Fitting a minibinder to an anticodon-binding domain

A tryptophan sits in a loop on the surface of an anticodon-binding domain-containing protein from Chloroflexota, our target. With nearby isoleucines, leucines and a proline it forms a greasy patch edged by charges, where a helical minibinder of 63 residues is placed. All structures and binding effects here are computed predictions, not experimental findings.

Target sequence: MGCYGIGVGRVMAIAVEQSHDEKGIIWPFGIAPYHLSLLGLDLDKGENRQLAEQLYRDLQAAGIEVLFDDRAESAGVKFNDADLLGLPLRAVLSKRSLKNGGIELKLRTQKESRIVPLAEAVQVIQQEVAAGLKGL

Starting binder, our initial working design: QDEAEKFKEWLKELLSGDSDEDFKEEIAEVFRYFFREHGHDREGRERAFRELIEILREVFKNV

Backbone model:
Amino acid sequence: MGCYGIGVGRVMAIAVEQSHDEKGIIWPFGIAPYHLSLLGLDLDKGENRQLAEQLYRDLQAAGIEVLFDDRAESAGVKFNDADLLGLPLRAVLSKRSLKNGGIELKLRTQKESRIVPLAEAVQVIQQEVAAGLKGL
Amino acid sequence: QDEAEKFKEWLKELLSGDSDEDFKEEIAEVFRYFFREHGHDREGRERAFRELIEILREVFKNV
């Protein structure tokens, strides 16, 4: 009987927890195979590949479990595939995101994204992961 | 082939919403396996993506 009658957190976790939507899996942070999908777009342009690979290395060095999609696939394919995989965070590095000031960061369960400067990206992503793990 | 079909059935069970935490962890470990075994370089990651995504696309056709 235990925790169900007392745990508001467990009730909220049950009420919020969904295994998928029409686009793919929705992994909670605590059991997700990786924390973050890093999508590299426009990797054939400018210094975009170098910037994406450096961010990938910096995230790994910070202990963040990152799945890096650096395939030569279209942006649409990469977005759809990221939703199928269902990792809880998505970061996009593209010509557009850099022009807008950094990377585009989004939670799998939210519609809105935000631009995070490259210099702050590792710290911001660490904070999102820590916050997500607490919600378990 | 038989392994791929078994994995598809596991994914369908995950999508049913009745799976427990230990079962979800097993599925997550299969995802890690795809990339741990092959994901050390770009070519390996690309192969792992192709294999896993192909399975996921098939499973999600009927959702």
């Amino acid at each position: 009987m235990g925790c169900y009658g007392i745990g508001v957190g467990r009730v909220m976790a049950i009420a919020v927890e969904q295994s998928h939507d029409e686009k793919g899996i929705i992994w909670p942070f605590g059991i997700a195979p990786y924390h973050l999908s890093l999508l590299g777009l426009d990797l054939d342009k400018g210094e975009n590949r170098q910037l994406a690979e450096q961010l990938y290395r910096d995230l790994q060095a910070a202990g963040i479990e990152v799945l890096f999609d650096d395939r030569a696939e279209s942006a649409g394919v990469k977005f759809n595939d990221a939703d199928l995989l269902g990792l809880p965070l998505r970061a996009v590095l593209s010509k557009r995101s850099l022009k807008n000031g950094g990377i585009e960061l989004k939670l799998r369960t939210q519609k809105e994204s935000r631009i995070v400067p490259l210099a702050e990206a590792v710290q911001v992503i660490q904070q999102e992961v820590a916050a997500g793990l607490k919600g378990l | 082939q038989d392994e791929a079909e078994k994995f598809k059935e596991w994914l369908k069970e995950l999508l049913s919403g009745d799976s427990d935490e230990d079962f979800k962890e097993e599925i997550a470990e299969v995802f890690r396996y795809f990339f741990r075994e092959h994901g050390h370089d770009r070519e390996g990651r690309e192969r792992a993506f192709r294999e896993l995504i192909e399975i996921l696309r098939e499973v999600f056709k009927n959702v």

The first candidate swaps Ile27 to Ser in binder helix 2, where the isoleucine rests on target Trp27. Does it bind less well than the working design? No, it is predicted to bind about as well, and the swap is not kept. Serine only grazes the tryptophan, so close packing from this position seems dispensable.

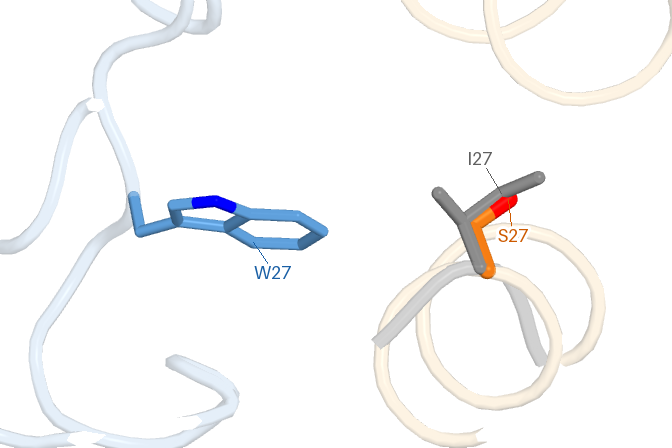
Ile27 to Ser beside target Trp27, with the old side chain gray, the new one orange and the target blue. Throughout, dashed lines are the polar contacts of just the one model drawn; the text follows the consensus of the predictions, so the two can differ.

In helix 2, binder Ala28 and Phe31 both touch target Trp27 and Pro33, and Phe31 also reaches target Ile25 and Leu85. Do Ala28 to Tyr and Phe31 to Leu make the binder stickier? No, it is predicted to be far less sticky. The candidate cannot be placed reliably on the target. Tyrosine may crowd a tight spot while leucine underfills a larger one, but their effects cannot be separated.

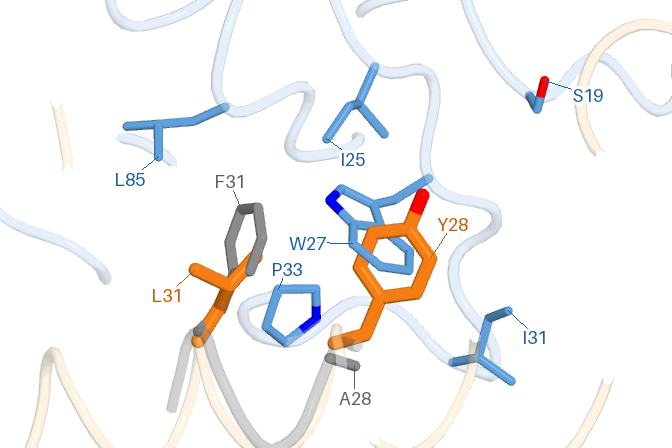
Ala28 to Tyr and Phe31 to Leu, laid onto the earlier pose, near target Ile25, Trp27, Pro33 and Leu85.

In helix 3, binder Glu46 lies against target Arg71, and binder Leu56 against target Leu84 and Leu85. Would binding be better or worse after Glu46 to Ala and Leu56 to Thr? Far worse, the prediction says, with no dependable pose. Removing an acid beside an arginine could hurt, as could putting a small polar residue against leucines.

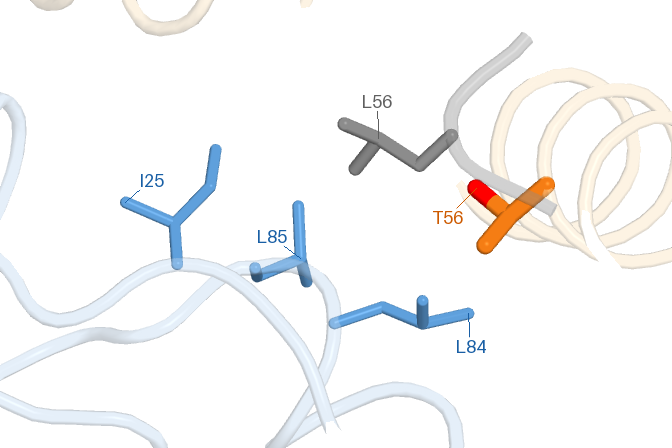
Leu56 to Thr, laid onto the earlier pose, near target Ile25, Leu84 and Leu85.

Binder Phe60, late in helix 3, touches target His20, Gly24, Ile25 and Leu84. If Phe60 to Tyr were made, would binding suffer? Yes, predicted binding suffers. Tyrosine hydrogen-bonds to the backbone of target Asp21 and Gly24, while binder Glu46 and Ile53 lose their contacts with target Arg71 and Leu84, respectively. The new bonds may not repay the cost of stripping water from the hydroxyl.

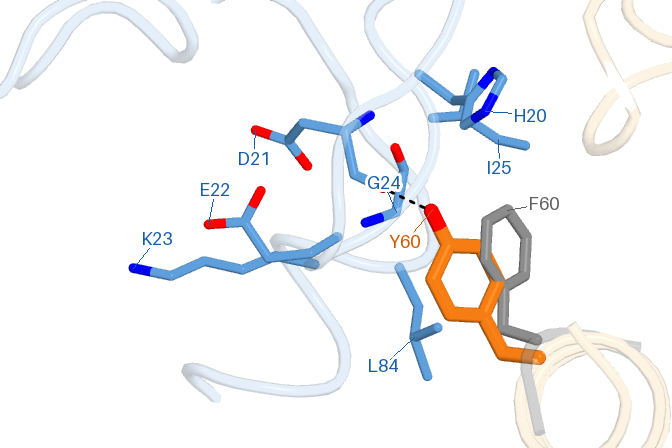
Phe60 to Tyr beside target Leu84 and the loop from His20 through Ile25.

Binder Leu11 in helix 1 grazes target Ile25, binder Arg32 in helix 2 hydrogen-bonds to the backbone of target Ala32 and Pro33, and binder Phe49 in helix 3 covers target Leu67, Phe68, Asp69, Arg71 and Leu85. What happens with Leu11 to Trp, Arg32 to Thr and Phe49 to Tyr? Computed binding drops steeply, and no trustworthy pose emerges. Added bulk, lost hydrogen bonds or a buried hydroxyl could each be responsible.

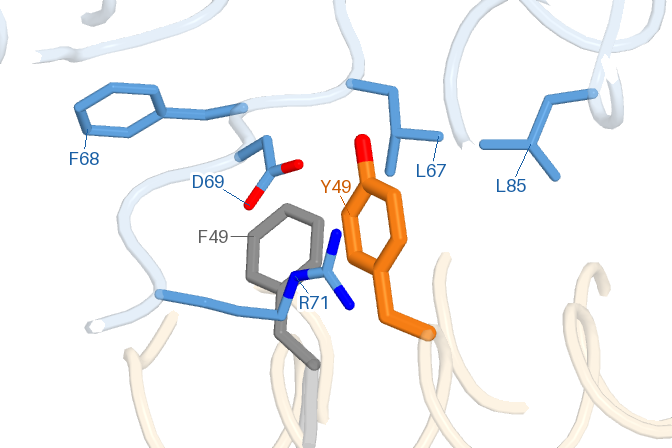
Phe49 to Tyr with target Leu67, Phe68, Asp69, Arg71 and Leu85.

Now take Ala28 to Val alone, where the binder meets target Trp27 and Pro33. Does this candidate bind less well? Yes, it is expected to. The binder shifts, and valine keeps the tryptophan contact but loses the proline. Even a modest branch may be too much for this space.

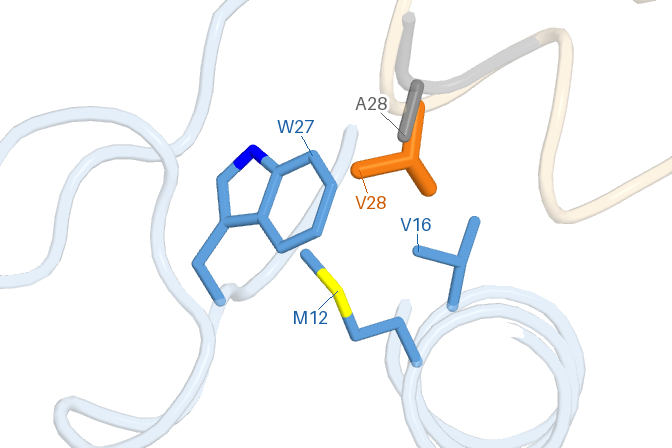
Ala28 to Val, with the old binder laid onto the new pose, near target Met12, Val16 and Trp27.

Binder Phe49 spans the target strand from Leu67 through Asp69, along with Arg71 and Leu85. Does Phe49 to Leu make the binder stickier? No, it is modelled as about equally sticky, and phenylalanine stays. Leucine touches only target Asp69 and Arg71, but binder Arg45 gains packing and a backbone hydrogen bond at target Phe68, which may compensate.

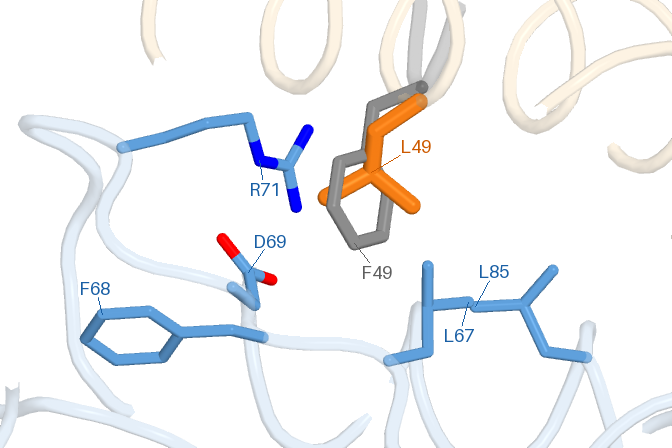
Phe49 to Leu with target Leu67, Phe68, Asp69, Arg71 and Leu85.

Binder Phe35, in helix 2, leans on target Tyr34 and Leu67. Would binding be better or worse after Phe35 to Arg? Worse, by the prediction. The pose becomes uncertain, but a charge is plausibly a poor substitute for a ring against these largely nonpolar neighbors.

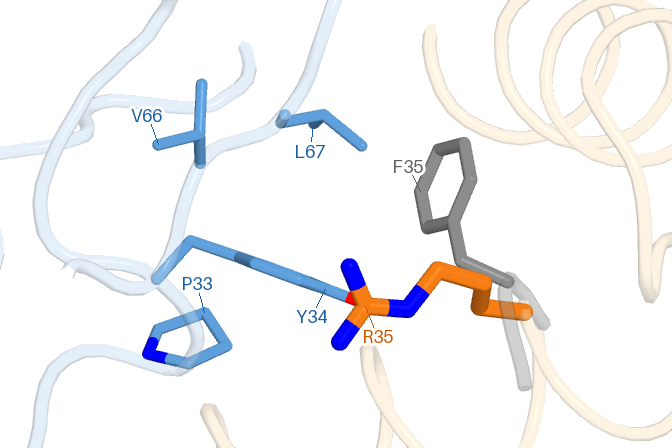
Phe35 to Arg, laid onto the earlier pose, near target Pro33, Tyr34, Val66 and Leu67.

Binder Glu13, in helix 1, makes no lasting contact with the target. If Glu13 to Ile were made, would binding suffer? No, predicted binding improves greatly, and this becomes the working design. Isoleucine makes no lasting contact either, so the interface does not explain the gain. An effect on the binder's own fold is one possibility.

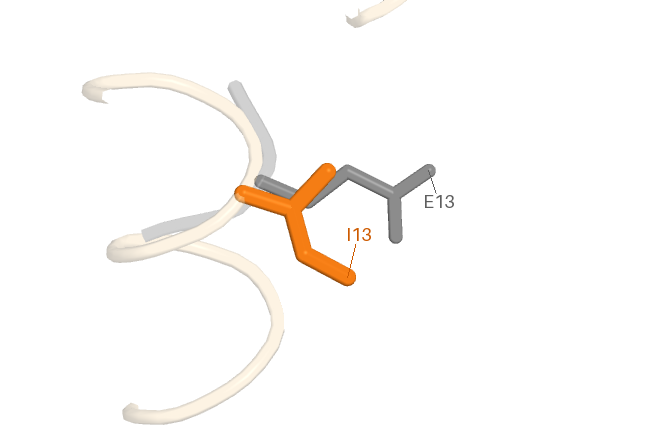
Glu13 to Ile, with no target residue close enough to be drawn.

Binder Leu15 in helix 1 touches target His20, binder Asp22 sits in a loop without a steady partner, and binder Arg45 in helix 3 lies on target Phe68 and forms a salt bridge with target Asp70. What happens with Leu15 to Ala, Asp22 to Tyr and Arg45 to Tyr? Modelled binding falls sharply. In the shifted pose, alanine makes a backbone hydrogen bond to target His20, binder Tyr22 brushes target Arg10, and binder Tyr45 meets target Leu67 and the Phe68 backbone. Losing the charge at 45 may contribute, although binder Arg42 takes over the salt bridge.

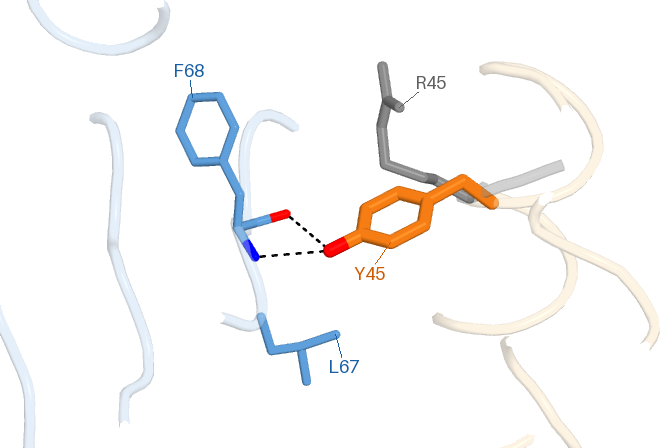
Arg45 to Tyr, with the old binder laid onto the new pose, near target Leu67 and Phe68.

Binder Leu14 in helix 1 touches target Ser19 and Ile25, while binder Arg32 bonds to the target backbone at Ala32 and Pro33. Does a candidate with Leu14 to Lys and Arg32 to Phe bind less well? Yes, far less well in the prediction. The binder moves, lysine finds no steady partner, and phenylalanine settles on target Tyr34. Lost nonpolar packing and lost hydrogen bonds are both plausible causes.

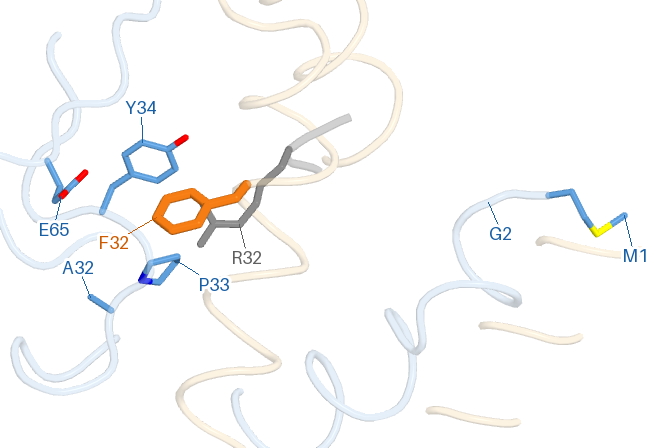
Arg32 to Phe near target Ala32, Pro33 and Tyr34.

Binder Lys24, in helix 2, rests against target Ile31. Does Lys24 to Leu make the binder stickier? No, it is predicted to be less sticky. Leucine keeps that contact and adds target Trp27, but binder Leu14 loses its backbone bond to target Ser19 and its packing against target Ile25. A local gain may come at the expense of the fit elsewhere.

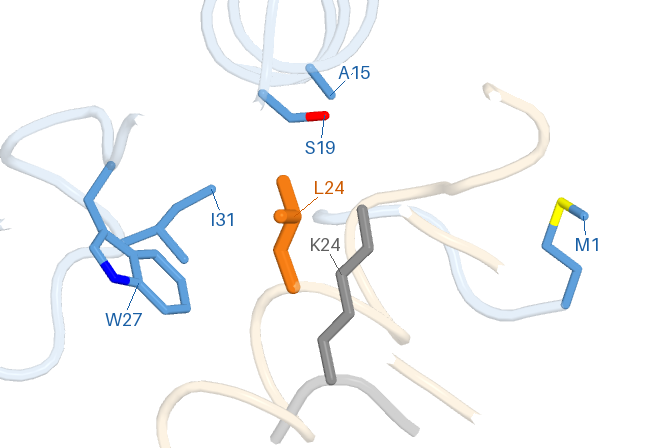
Lys24 to Leu near target Ser19, Trp27 and Ile31.

Binder Glu21, in a loop, touches target Ile31, and binder Arg45 pairs with target Asp70. Would binding be better or worse after Glu21 to His and Arg45 to Lys? Better, as computed, and both swaps join the working design. Histidine has no steady target contact, while lysine keeps the salt bridge and hydrogen-bonds to the backbone of target Phe68. That may explain the gain, though neither swap is tested alone.

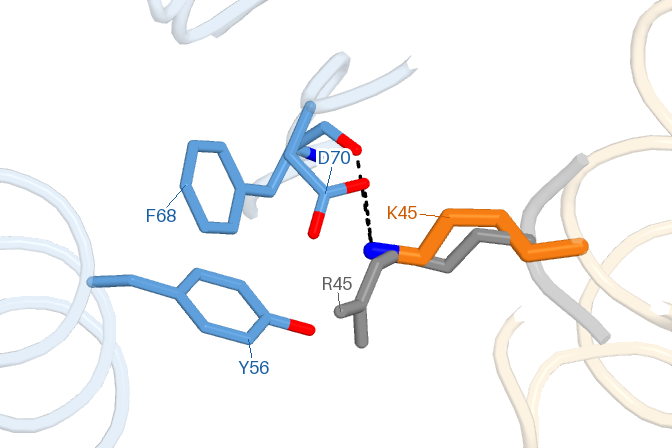
Arg45 to Lys with target Tyr56, Phe68 and Asp70.

Binder Lys45 now engages target Phe68 and Asp70, whereas binder Lys8 in helix 1 has no regular target partner. If Lys8 to Arg and Lys45 to Glu were made, would binding suffer? Yes, predicted binding suffers badly. Arginine also finds no partner, and glutamate loses both interactions, merely brushing target Tyr56 and Leu67. Repulsion from target Asp70 is a likely contributor.

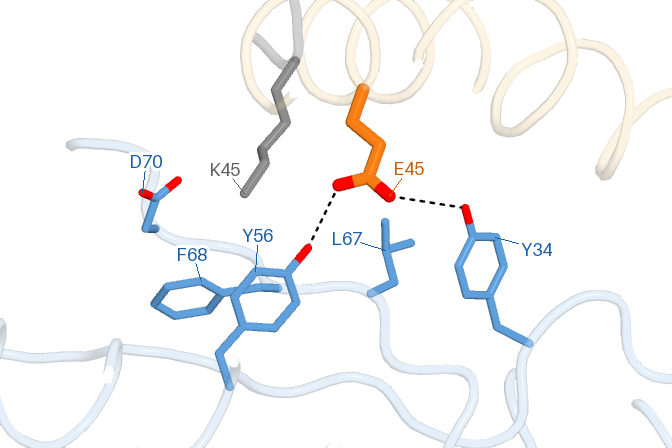
Lys45 to Glu near target Tyr56, Leu67, Phe68 and Asp70.

Along helix 3, binder Ile53 and Leu56 press on target Leu84 and Leu85, with Ile53 also meeting target Asp81, and binder Phe60 touches target His20, Gly24, Ile25 and Leu84. What happens with Ile53 to Thr, Leu56 to Ile and Phe60 to Met? Binding is expected to go up, and all three are kept. Threonine retains the same partners, isoleucine adds target Ile25, and methionine lies along target Glu22, Lys23 and Gly24. Binder Leu11 also settles against target Ile25, while binder Phe31 trades target Ile25 and Trp27 for Tyr34 and Leu67. The gain may reflect this collective repacking.

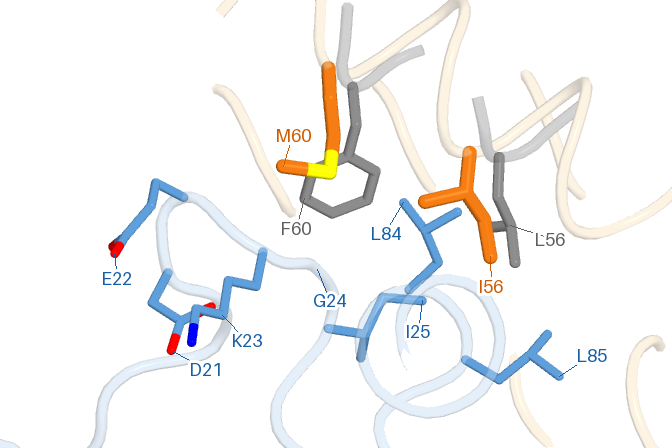
Leu56 to Ile and Phe60 to Met near target Leu84, Leu85 and the loop from Asp21 through Ile25.

Binder Lys24 touches target Ile31, binder Ala28 sits on target Trp27 and Pro33, and binder Gly39 lies in a loop without steady target contact. Does a candidate with Lys24 to Leu, Ala28 to Ser and Gly39 to Ile bind less well? Yes, it is predicted to bind far less well. Leucine again adds target Trp27, serine adds a hydrogen bond to the backbone of target Ile31, and isoleucine skims target Tyr34, Tyr56 and Leu67. These contacts do not explain the loss, but Lys24 to Leu was already unfavorable alone, and replacing a loop glycine may strain the binder.

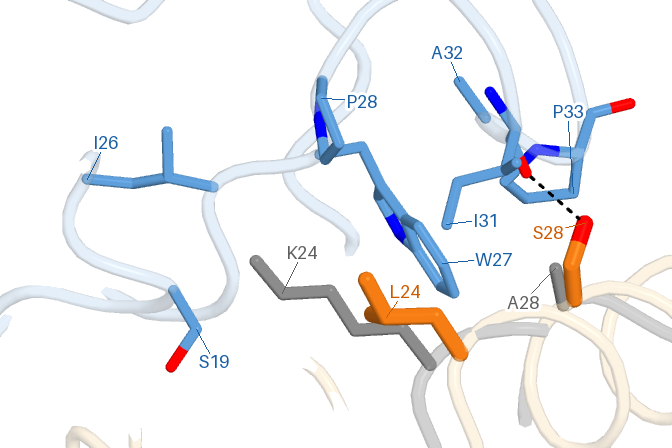
Lys24 to Leu and Ala28 to Ser near target Trp27, Ile31 and Pro33.

The best design overall carries Glu13 to Ile, Glu21 to His, Arg45 to Lys, Ile53 to Thr, Leu56 to Ile and Phe60 to Met. It is predicted to bind far better than the start, with a confidently modelled interface.

Final binder: QDEAEKFKEWLKILLSGDSDHDFKEEIAEVFRYFFREHGHDREGKERAFRELTEIIREVMKNV

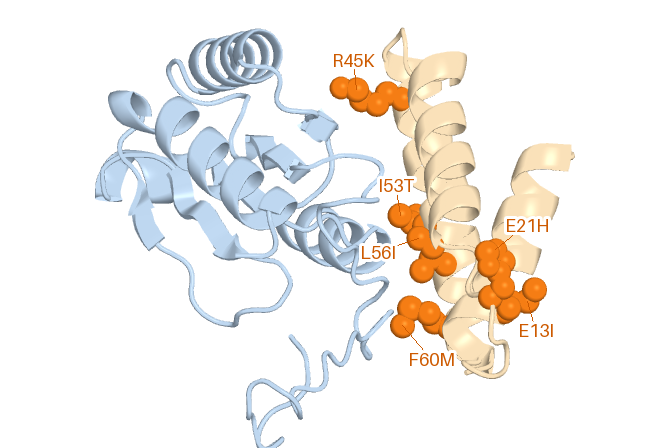
The whole final complex, with the target pale blue, the binder pale orange and side chains that differ from the start as orange spheres.

For this target, the predictions favor a largely nonpolar face flanked by positive charges. On binder helix 2, that means a small alanine at 28 against target Trp27 and Pro33, phenylalanines at 31 and 35 against target Tyr34 and Leu67, and the retained Lys24 and Arg32. On helix 3, binder Leu52, Thr53 and Ile56 cover the target's Leu84 and Leu85 patch, a flexible methionine at 60 follows the neighboring loop, and binder Lys45 and Arg57 pair with target Asp70 and Asp81. Helix 1 contributes leucines at 11, 14 and 15, and isoleucine at 13 is strongly favored despite lacking a steady target contact.

Binder position 27 tolerates serine, and 49 tolerates leucine. The predictions disfavor extra bulk at 28, leucine at 24, arginine at 35 and tyrosine at 60. With less certainty, because those swaps came in groups, they also argue against giving up the positive charge at 45 or placing polar side chains at 14 and 56.